# Fitting an antibody to a cysteine-rich CPCC domain

How can an antibody grip a surface where acidic side chains, aromatic rings and exposed backbone lie side by side? That is the problem posed by this site on a cysteine-rich CPCC domain-containing protein from Bacteroidota. All structures and binding changes here are computational predictions, not laboratory observations.

Target: MSNKNNKKHACPCCGYYTLNDNVGHTFQLCLVCYWEDDGIQFGDPSYEGGANRVSLIQAKENFKSFGASEREFLQYVRRPLKEEN

Starting antibody variable domains: VH: QVQLLESGGKLVKPGGSLRLSCAASGFNIEKYAMIWIRQAPGKGLEWISYISPSGSSQIYADSLMGRFTISRDNAKNSLYLQMNSLRTEDTAVYYCARMATSDYDDSVNVNGIDHWGQGTLVTVSS VL: DIVMTQSPLSLPVTPGEPASISCRSSQSLVYSDGDNLLEWYLQKPGQSPQLLIYLGSNRYSGVPDRFSGSGSGTDFTLKISRVEAEDAGVYYCMQGHQYPFTFGGGTKVEIK

Modelled complex:
């Protein structure tokens, strides 16, 4: 029985459990911070201009500072769901 | 049912411009990165552009930078390709396509390009 | 850019016989988690491409088990254990390891 495989995994930007699979190259969009899981940027956290305009390093700093990977996404992000903590 | 339908392909002269459209149905485009891929007559596939789910980041094949612009309108569930300074070597069928994600409908661990449109033919000829 | 090289260019096959298609990359496609960032697509005559195999060896939903992908690093193989008429078309590999993503040149499978 393939039974618990729908566990969420932590977004590399915000740390909330918003992703359906092991991070790195899933191409999923985290709805809490609006980071897209780009394998090139995950493997090279200083890489700018991949699926995300900012690097993973910058996105983490942005999330801590104002709650999204970039300011323009503040209107789109949501608080994490209870199960995403 | 996921569907992607390209339109706007036609005959244009070299140096001309053309805008391609892609209408998506059966899913919300806003959750997905989208891409354009082209195929010259009798030739292979060439990835040409990528746009992030929000539209904030775009990536182009090196040879096309500056002439083509990818965009999306998530409210209209649509993807676009603006093509300028067209050359005869741009003659191709242009495909709109969706990047797979490990999404919420039990499609875990999928990677690659999981849905393609029917394509629209662009012919650049004098 | 990562160059993807496929062989053979053309592969005539009698129905019921096996087929094997090679794809080689100019650089390793192994990601740090051990996954190979390599996909296979089939473009049937008159149709747009469709995903067959992702991450080197995983069959996409609805793809028959006669299709299998194998290989790692720079050398990849798509096998069809018993070719059927509906398998005719052009097979492409694609790497997702670096931008720009690049395809192989294609292998045309023809049914005799």
């Amino acid at each position: 029985m393939s039974n618990k495989n729908n566990k969420k995994h932590a977004c590399p930007c915000c740390g909330y459990y918003t992703l359906n699979d092991n991070v790195g190259h899933t191409f999923q969009l985290c709805l809490v911070c609006y980071w897209e899981d780009d394998g090139i940027q995950f493997g090279d956290p200083s890489y700018e201009g991949g699926a995300n305009r900012v690097s993973l390093i910058q996105a983490k700093e942005n999330f801590k500072s104002f709650g999204a990977s970039e300011r323009e996404f503040l209107q789109y992000v949501r608080r994490p769901l209870k199960e995403e903590n | 049912q996921v569907q992607l339908l390209e339109s706007g392909g036609k005959l244009v002269k070299p140096g001309g411009s053309l805008r391609l459209s892609c209408a998506a149905s059966g899913f919300n485009i806003e959750k997905y990165a989208m891409i354009w891929i082209r195929q010259a007559p009798g030739k292979g596939l060439e990835w040409i552009s990528y746009i992030s789910p929000s539209g904030s980041s775009q990536i182009y094949a090196d040879s096309l930078m500056g002439r083509f612009t990818i965009s999306r309108d998530n409210a209209k569930n649509s993807l676009y390709l603006q093509m300028n300074s067209l050359r005869t070597e741009d003659t191709a069928v242009y495909y709109c396509a969706r990047m797979a994600t490990s999404d919420y409908d039990d499609s875990v661990n999928v990677n690659g390009i999981d849905h393609w449109g029917q394509g629209t033919l662009v012919t650049v000829s004098s | 850019d990562i160059v993807m090289t496929q062989s053979p260019l053309s592969l005539p096959v009698t129905p019921g016989e096996p087929a094997s298609i090679s794809c080689r990359s100019s650089q390793s496609l192994v990601y740090s988690d051990g996954d190979n960032l390599l996909e296979w697509y089939l473009q049937k005559p008159g149709q747009s491409p469709q995903l067959l195999i992702y991450l080197g060896s995983n069959r996409y939903s609805g793809v028959p088990d006669r299709f299998s992908g194998s290989g790692s690093g720079t050398d990849f193989t798509l096998k069809i254990s018993r070719v059927e008429a509906e398998d005719a078309g052009v097979y492409y590999c694609m790497q997702g390891h670096q931008y720009p993503f690049t395809f192989g040149g294609g292998t045309k499978v023809e049914i005799k």

Numbering is sequential along each chain. Antibody residues are labelled heavy or light, and unlabelled residues are the target's. Each design is built on and compared with the template, the best design so far.

## Glutamate in place of light Tyr31

In loop CDR-L1, light Tyr31 lies against Gly24, His25 and Gly39, hydrogen-bonding to both glycine backbones. Predicted binding is far weaker after the mutation, and no reliable pose emerges. A charged side chain probably cannot replace the ring's broad contact.

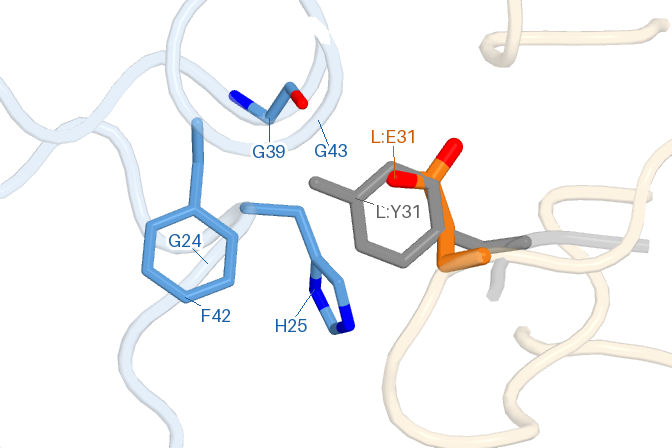
Glutamate (orange) in place of light Tyr31 (gray), with target Gly24, His25 and Gly39 in blue. Only one of the repeated predictions is pictured each time, with dashes for its possible hydrogen bonds; the text counts only contacts that most of the models share.

## Phenylalanine in place of heavy Ser102, asparagine in place of light Tyr99

Heavy Ser102, in CDR-H3, hydrogen-bonds to Asp21 and touches Gln28. Light Tyr99, in CDR-L3, bonds to Asp38 and meets Ile40. Predicted affinity falls sharply. The pose is uncertain, and either crowding by phenylalanine or loss of the tyrosine could be responsible.

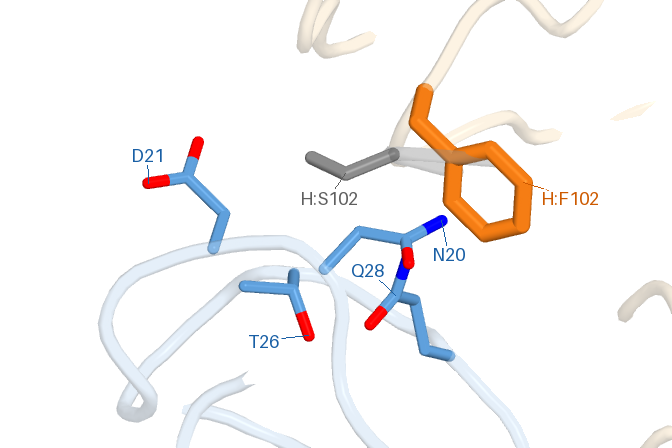
Phenylalanine in place of heavy Ser102, overlaid near Asp21 and Gln28.

## Histidine in place of heavy Asp103, glutamate in place of heavy Asn109, glutamine in place of heavy Asn111

These CDR-H3 residues hydrogen-bond to Asn20, Asp21 and His25 respectively, the first two through their own backbones. Predicted binding is essentially unchanged. The histidine keeps its backbone bond and the glutamine gains contact with His25, but the glutamate brings like charge near Asp21. The effects may cancel.

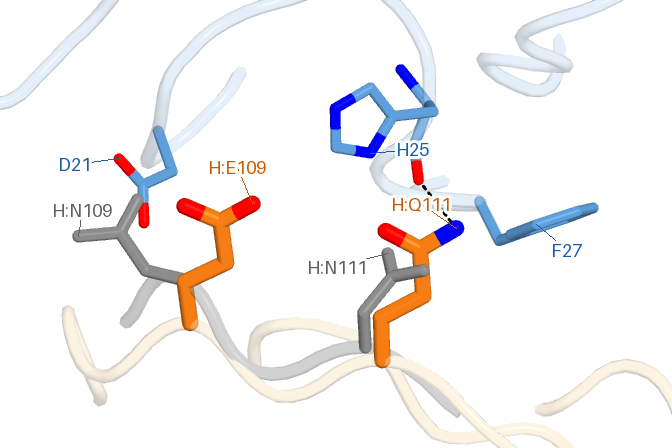
Glutamate and glutamine in place of heavy Asn109 and Asn111, near Asp21 and His25.

## Histidine in place of heavy Ser52, isoleucine in place of heavy Thr101

Heavy Ser52, in CDR-H2, grazes Glu36 and Ala51, while heavy Thr101 brushes Thr26, Phe27 and Gln28. The design is level with the template by the score. Histidine bonds to Asn52 and the Tyr34 backbone, and isoleucine rests against Gln28, but heavy Ser102 trades its Asp21 bond for one to Asn20. New contacts need not bring a net gain.

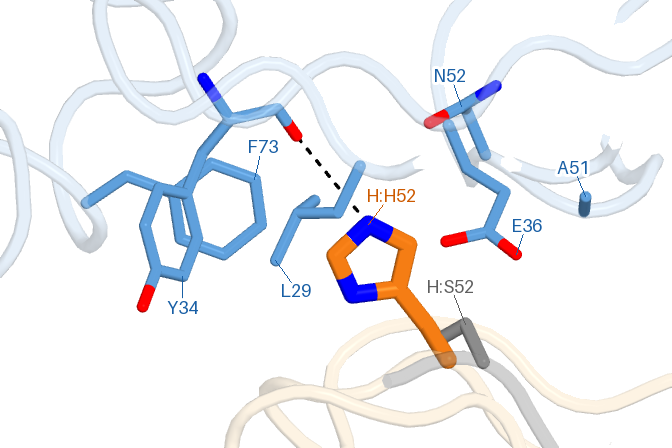
Histidine in place of heavy Ser52, near Tyr34, Asn52 and Phe73.

## Glutamine in place of heavy Met99

Heavy Met99, at the base of CDR-H3, rests against Phe27. The modelled interaction gets stronger, and this design becomes the template. Glutamine touches the same ring, while contacts elsewhere with Leu29 and Asp21 disappear, so the contacts do not explain the gain.

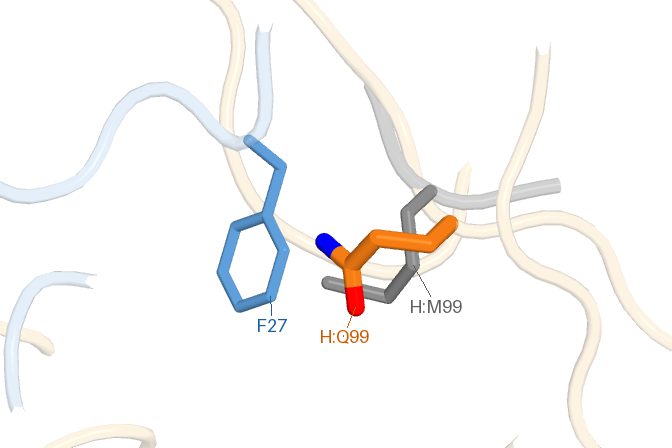
Glutamine in place of heavy Met99, beside Phe27.

## Isoleucine in place of heavy Pro53, phenylalanine in place of light Tyr31

Heavy Pro53 now touches only Glu36, and light Tyr31 holds its two glycine backbone bonds. Predicted affinity rises greatly, and both mutations enter the template.

Isoleucine reaches Gln28 and Leu29 and forms a backbone bond to Glu36, plausibly through the amide hydrogen that proline lacks. Phenylalanine gives up the hydroxyl's bonds but adds contact with Phe42, suggesting that the ring matters more. Neither mutation can be credited alone.

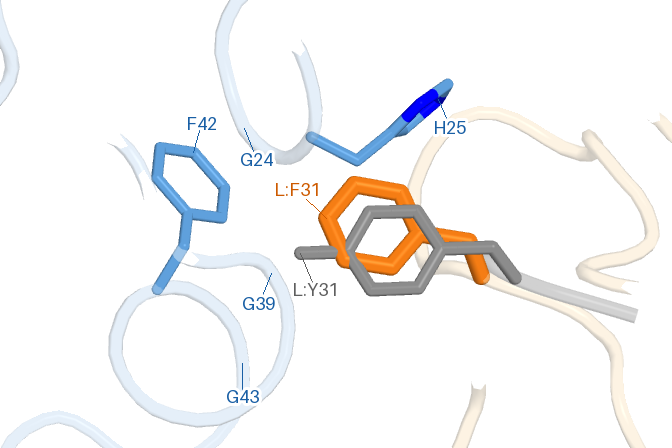
Phenylalanine in place of light Tyr31, near His25, Gly39 and Phe42.

## Tryptophan in place of heavy Gln99

Heavy Gln99 contacts Phe27. Predicted affinity holds about steady, so glutamine stays. Tryptophan also meets Phe27, while heavy Asn111 loses its His25 bond. Bulk appears tolerated but unrewarded.

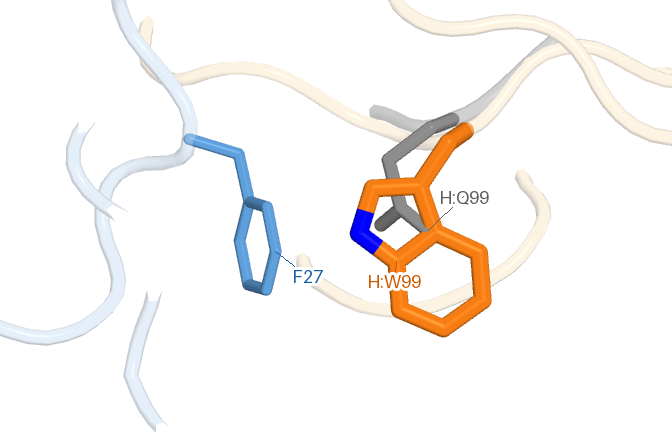
Tryptophan in place of heavy Gln99, beside Phe27.

## Tyrosine in place of heavy Asp103, histidine in place of heavy Asn111, tryptophan in place of light Phe31

Heavy Asp103 and Asn111 bond to Asn20 and His25 respectively, and light Phe31 covers Gly24, His25, Gly39 and Phe42. The design is inferior by the score. Tryptophan keeps that coverage and bonds to the Gly39 backbone, but both heavy-chain bonds vanish, which may outweigh the addition.

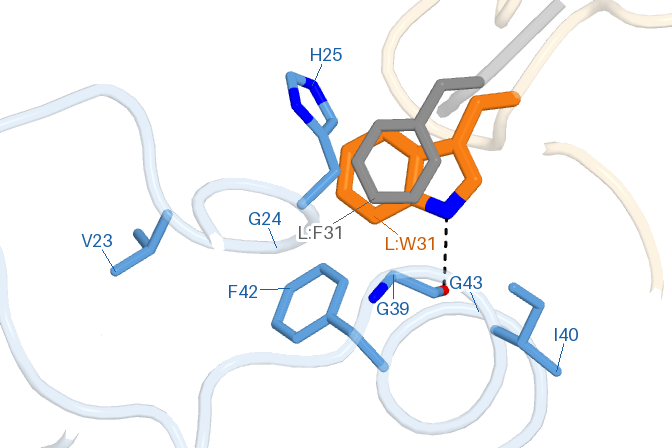
Tryptophan in place of light Phe31, near His25, Gly39 and Phe42.

## Asparagine in place of heavy Ser107, serine in place of heavy Asn109

Heavy Ser107 has no lasting target contact, and heavy Asn109 now only skims Asp21 and Asn22. The modelled interaction hardly changes, and the template stands. The new asparagine finds no steady partner, while the serine bonds to Asp21, perhaps gaining little over bonding to water.

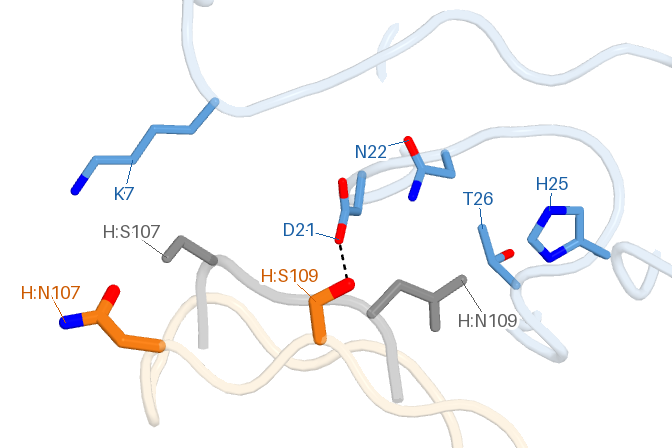
Asparagine and serine in place of heavy Ser107 and Asn109, near Lys7 and Asp21.

## Serine in place of heavy Ile53, leucine in place of heavy Ser57, valine in place of light Phe31

Heavy Ile53 contacts Gln28, Leu29 and Glu36. Heavy Ser57 bonds to the Gly50 backbone beside Ala51 and Asn52, and light Phe31 spans the patch around Gly39. Predicted binding is much weaker, with no dependable pose. Two hydrophobic side chains shrink and a hydroxyl disappears, so the cause cannot be separated here.

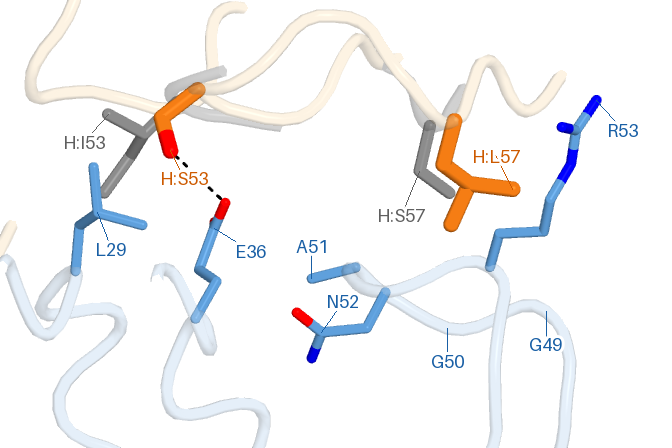
Serine and leucine in place of heavy Ile53 and Ser57, near Leu29, Glu36 and Gly50.

## Phenylalanine in place of heavy Ile53, glutamate in place of heavy Gln99

Heavy Ile53 sits against Gln28, Leu29 and Glu36, and heavy Gln99 against Phe27. The modelled interaction gets far weaker. Phenylalanine keeps Leu29 and Glu36 but misses Gln28, glutamate still meets Phe27, and heavy Asp103 loses its Asn20 bond. Burying a charge against Phe27 may be costly, though the new ring could also fit poorly.

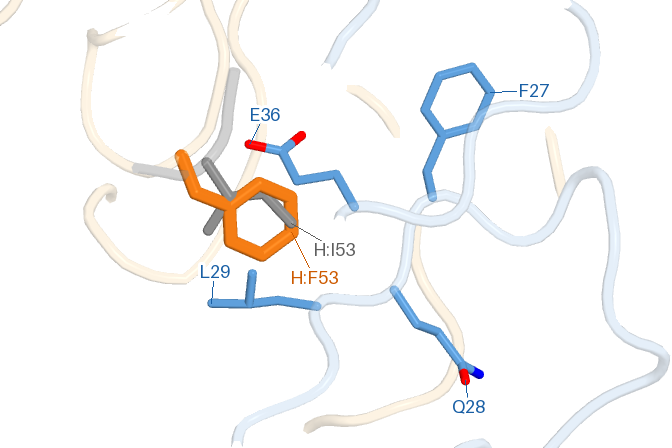
Phenylalanine in place of heavy Ile53, near Gln28, Leu29 and Glu36.

## Threonine in place of heavy Asp106, asparagine in place of heavy Ser107, tyrosine in place of light Asp35

Heavy Asp106 only grazes Asn20, heavy Ser107 has no steady partner, and light Asp35 bonds to His25. Predicted affinity rises, and all three mutations join the template.

Tyrosine lies against Asn22 and His25, while threonine makes no lasting contact. Asparagine touches Lys7 and bonds to Lys8, as does the heavy Tyr104 backbone to Lys8. The same asparagine found no partner earlier, so its contacts seem to depend on context. Removing two negative charges near an acidic surface may also help.

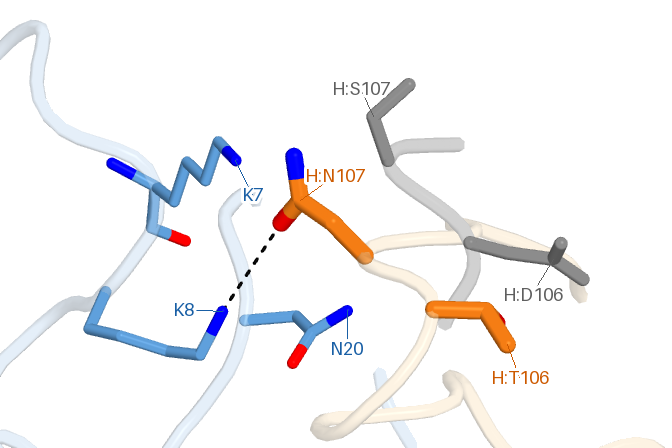
Threonine and asparagine in place of heavy Asp106 and Ser107, near Lys7, Lys8 and Asn20.

## Aspartates in place of heavy Ser54 and Ser57, threonine in place of heavy Ile59

Heavy Ser54 touches Tyr34 and Phe73, heavy Ser57 bonds to the Gly50 backbone, and heavy Ile59 rests on Gly50. The design is far inferior by the score and has no trustworthy pose. Carboxylates probably suit neither the aromatic patch nor the neighbourhood of Glu36, although threonine may contribute.

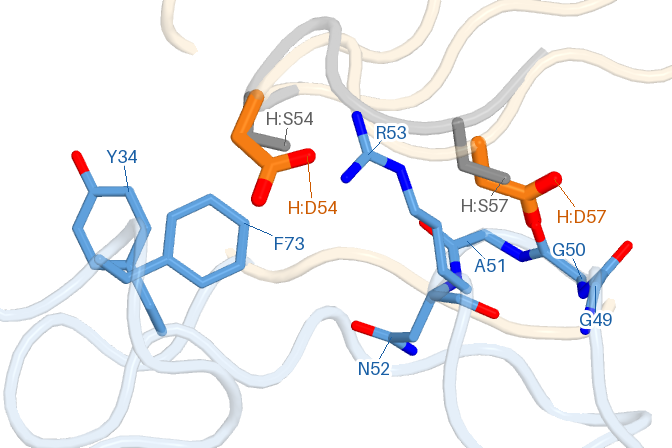
Aspartates in place of heavy Ser54 and Ser57, overlaid near Tyr34, Gly50 and Phe73.

## Aspartate in place of heavy Ser52

Heavy Ser52 touches Ala51. Predicted affinity falls steeply. The antibody adopts a different pose, leaving the aspartate without steady target contact. Since histidine was tolerated here alongside another mutation, repulsion from Glu36 is a likelier cause than size.

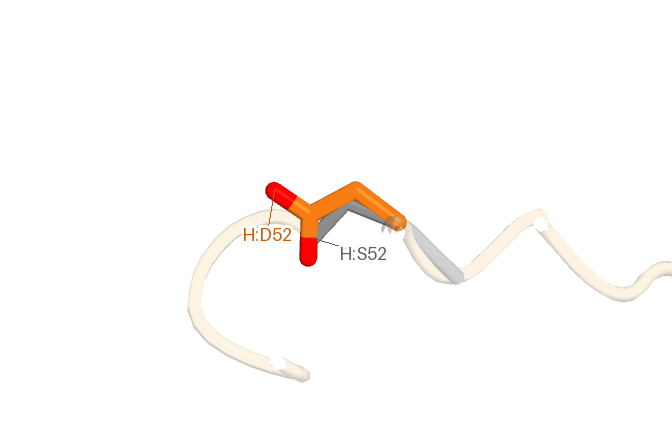
Aspartate in place of heavy Ser52, with the template overlaid and no target residues drawn.

## Leucine in place of heavy Ser57

Heavy Ser57 bonds to the Gly50 backbone and touches Ala51 and Asn52. Predicted binding is far weaker. Leucine contacts Gly49, Gly50, Ala51 and Arg53 but cannot make that bond, suggesting that this loop needs a small polar partner. This mutation could also account for the earlier loss in the design containing it.

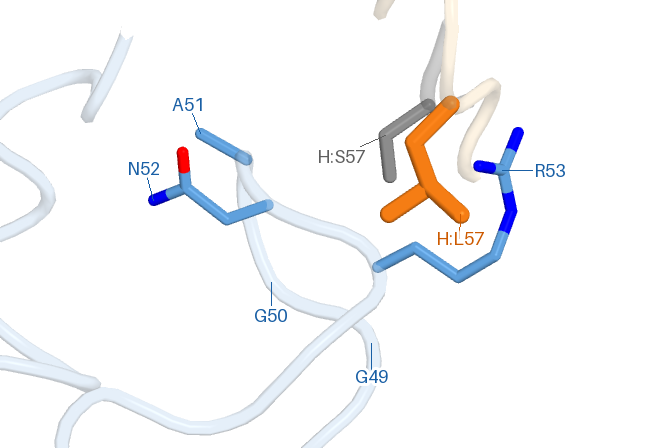
Leucine in place of heavy Ser57, near Gly49, Gly50, Ala51 and Arg53.

## What this target wants

The best design carries heavy Ile53, Gln99, Thr106 and Asn107 with light Phe31 and Tyr35. Its interface is confidently modelled, and its predicted binding is far stronger than the starting antibody's.

Final sequence: VH: QVQLLESGGKLVKPGGSLRLSCAASGFNIEKYAMIWIRQAPGKGLEWISYISISGSSQIYADSLMGRFTISRDNAKNSLYLQMNSLRTEDTAVYYCARQATSDYDTNVNVNGIDHWGQGTLVTVSS VL: DIVMTQSPLSLPVTPGEPASISCRSSQSLVFSDGYNLLEWYLQKPGQSPQLLIYLGSNRYSGVPDRFSGSGSGTDFTLKISRVEAEDAGVYYCMQGHQYPFTFGGGTKVEIK

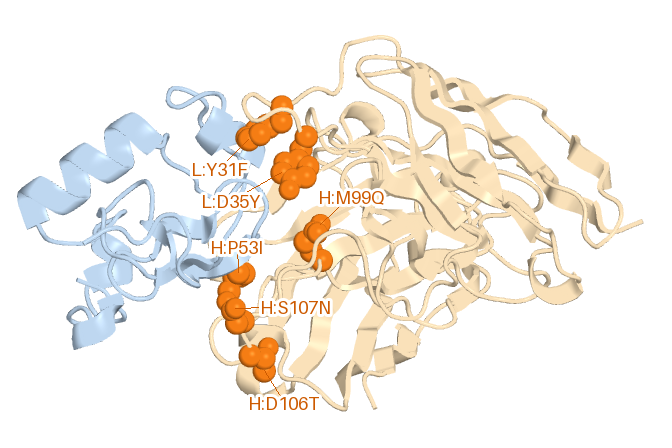
The final complex, with target pale blue, antibody pale orange and mutated side chains as orange spheres.

The predictions favor aromatic rings at light 31 and 35, around His25, and branched hydrophobic isoleucine at heavy 53, against Leu29 and Glu36. They favor neutral glutamine at heavy 99 beside Phe27, and small serine at heavy 57 for the Gly50 backbone. Heavy Tyr50 and light Tyr99 retain bonds to Glu36 and Asp38, while CDR-H3 supplies polar contacts to Lys8, Asn20 and His25. Several of these preferences rest on combined mutations or retained contacts.

The clearest things to avoid are negative charge at light 31 or heavy 52 and leucine at heavy 57. With less certainty, the predictions also disfavor carboxylates at heavy 54, 57 and 99.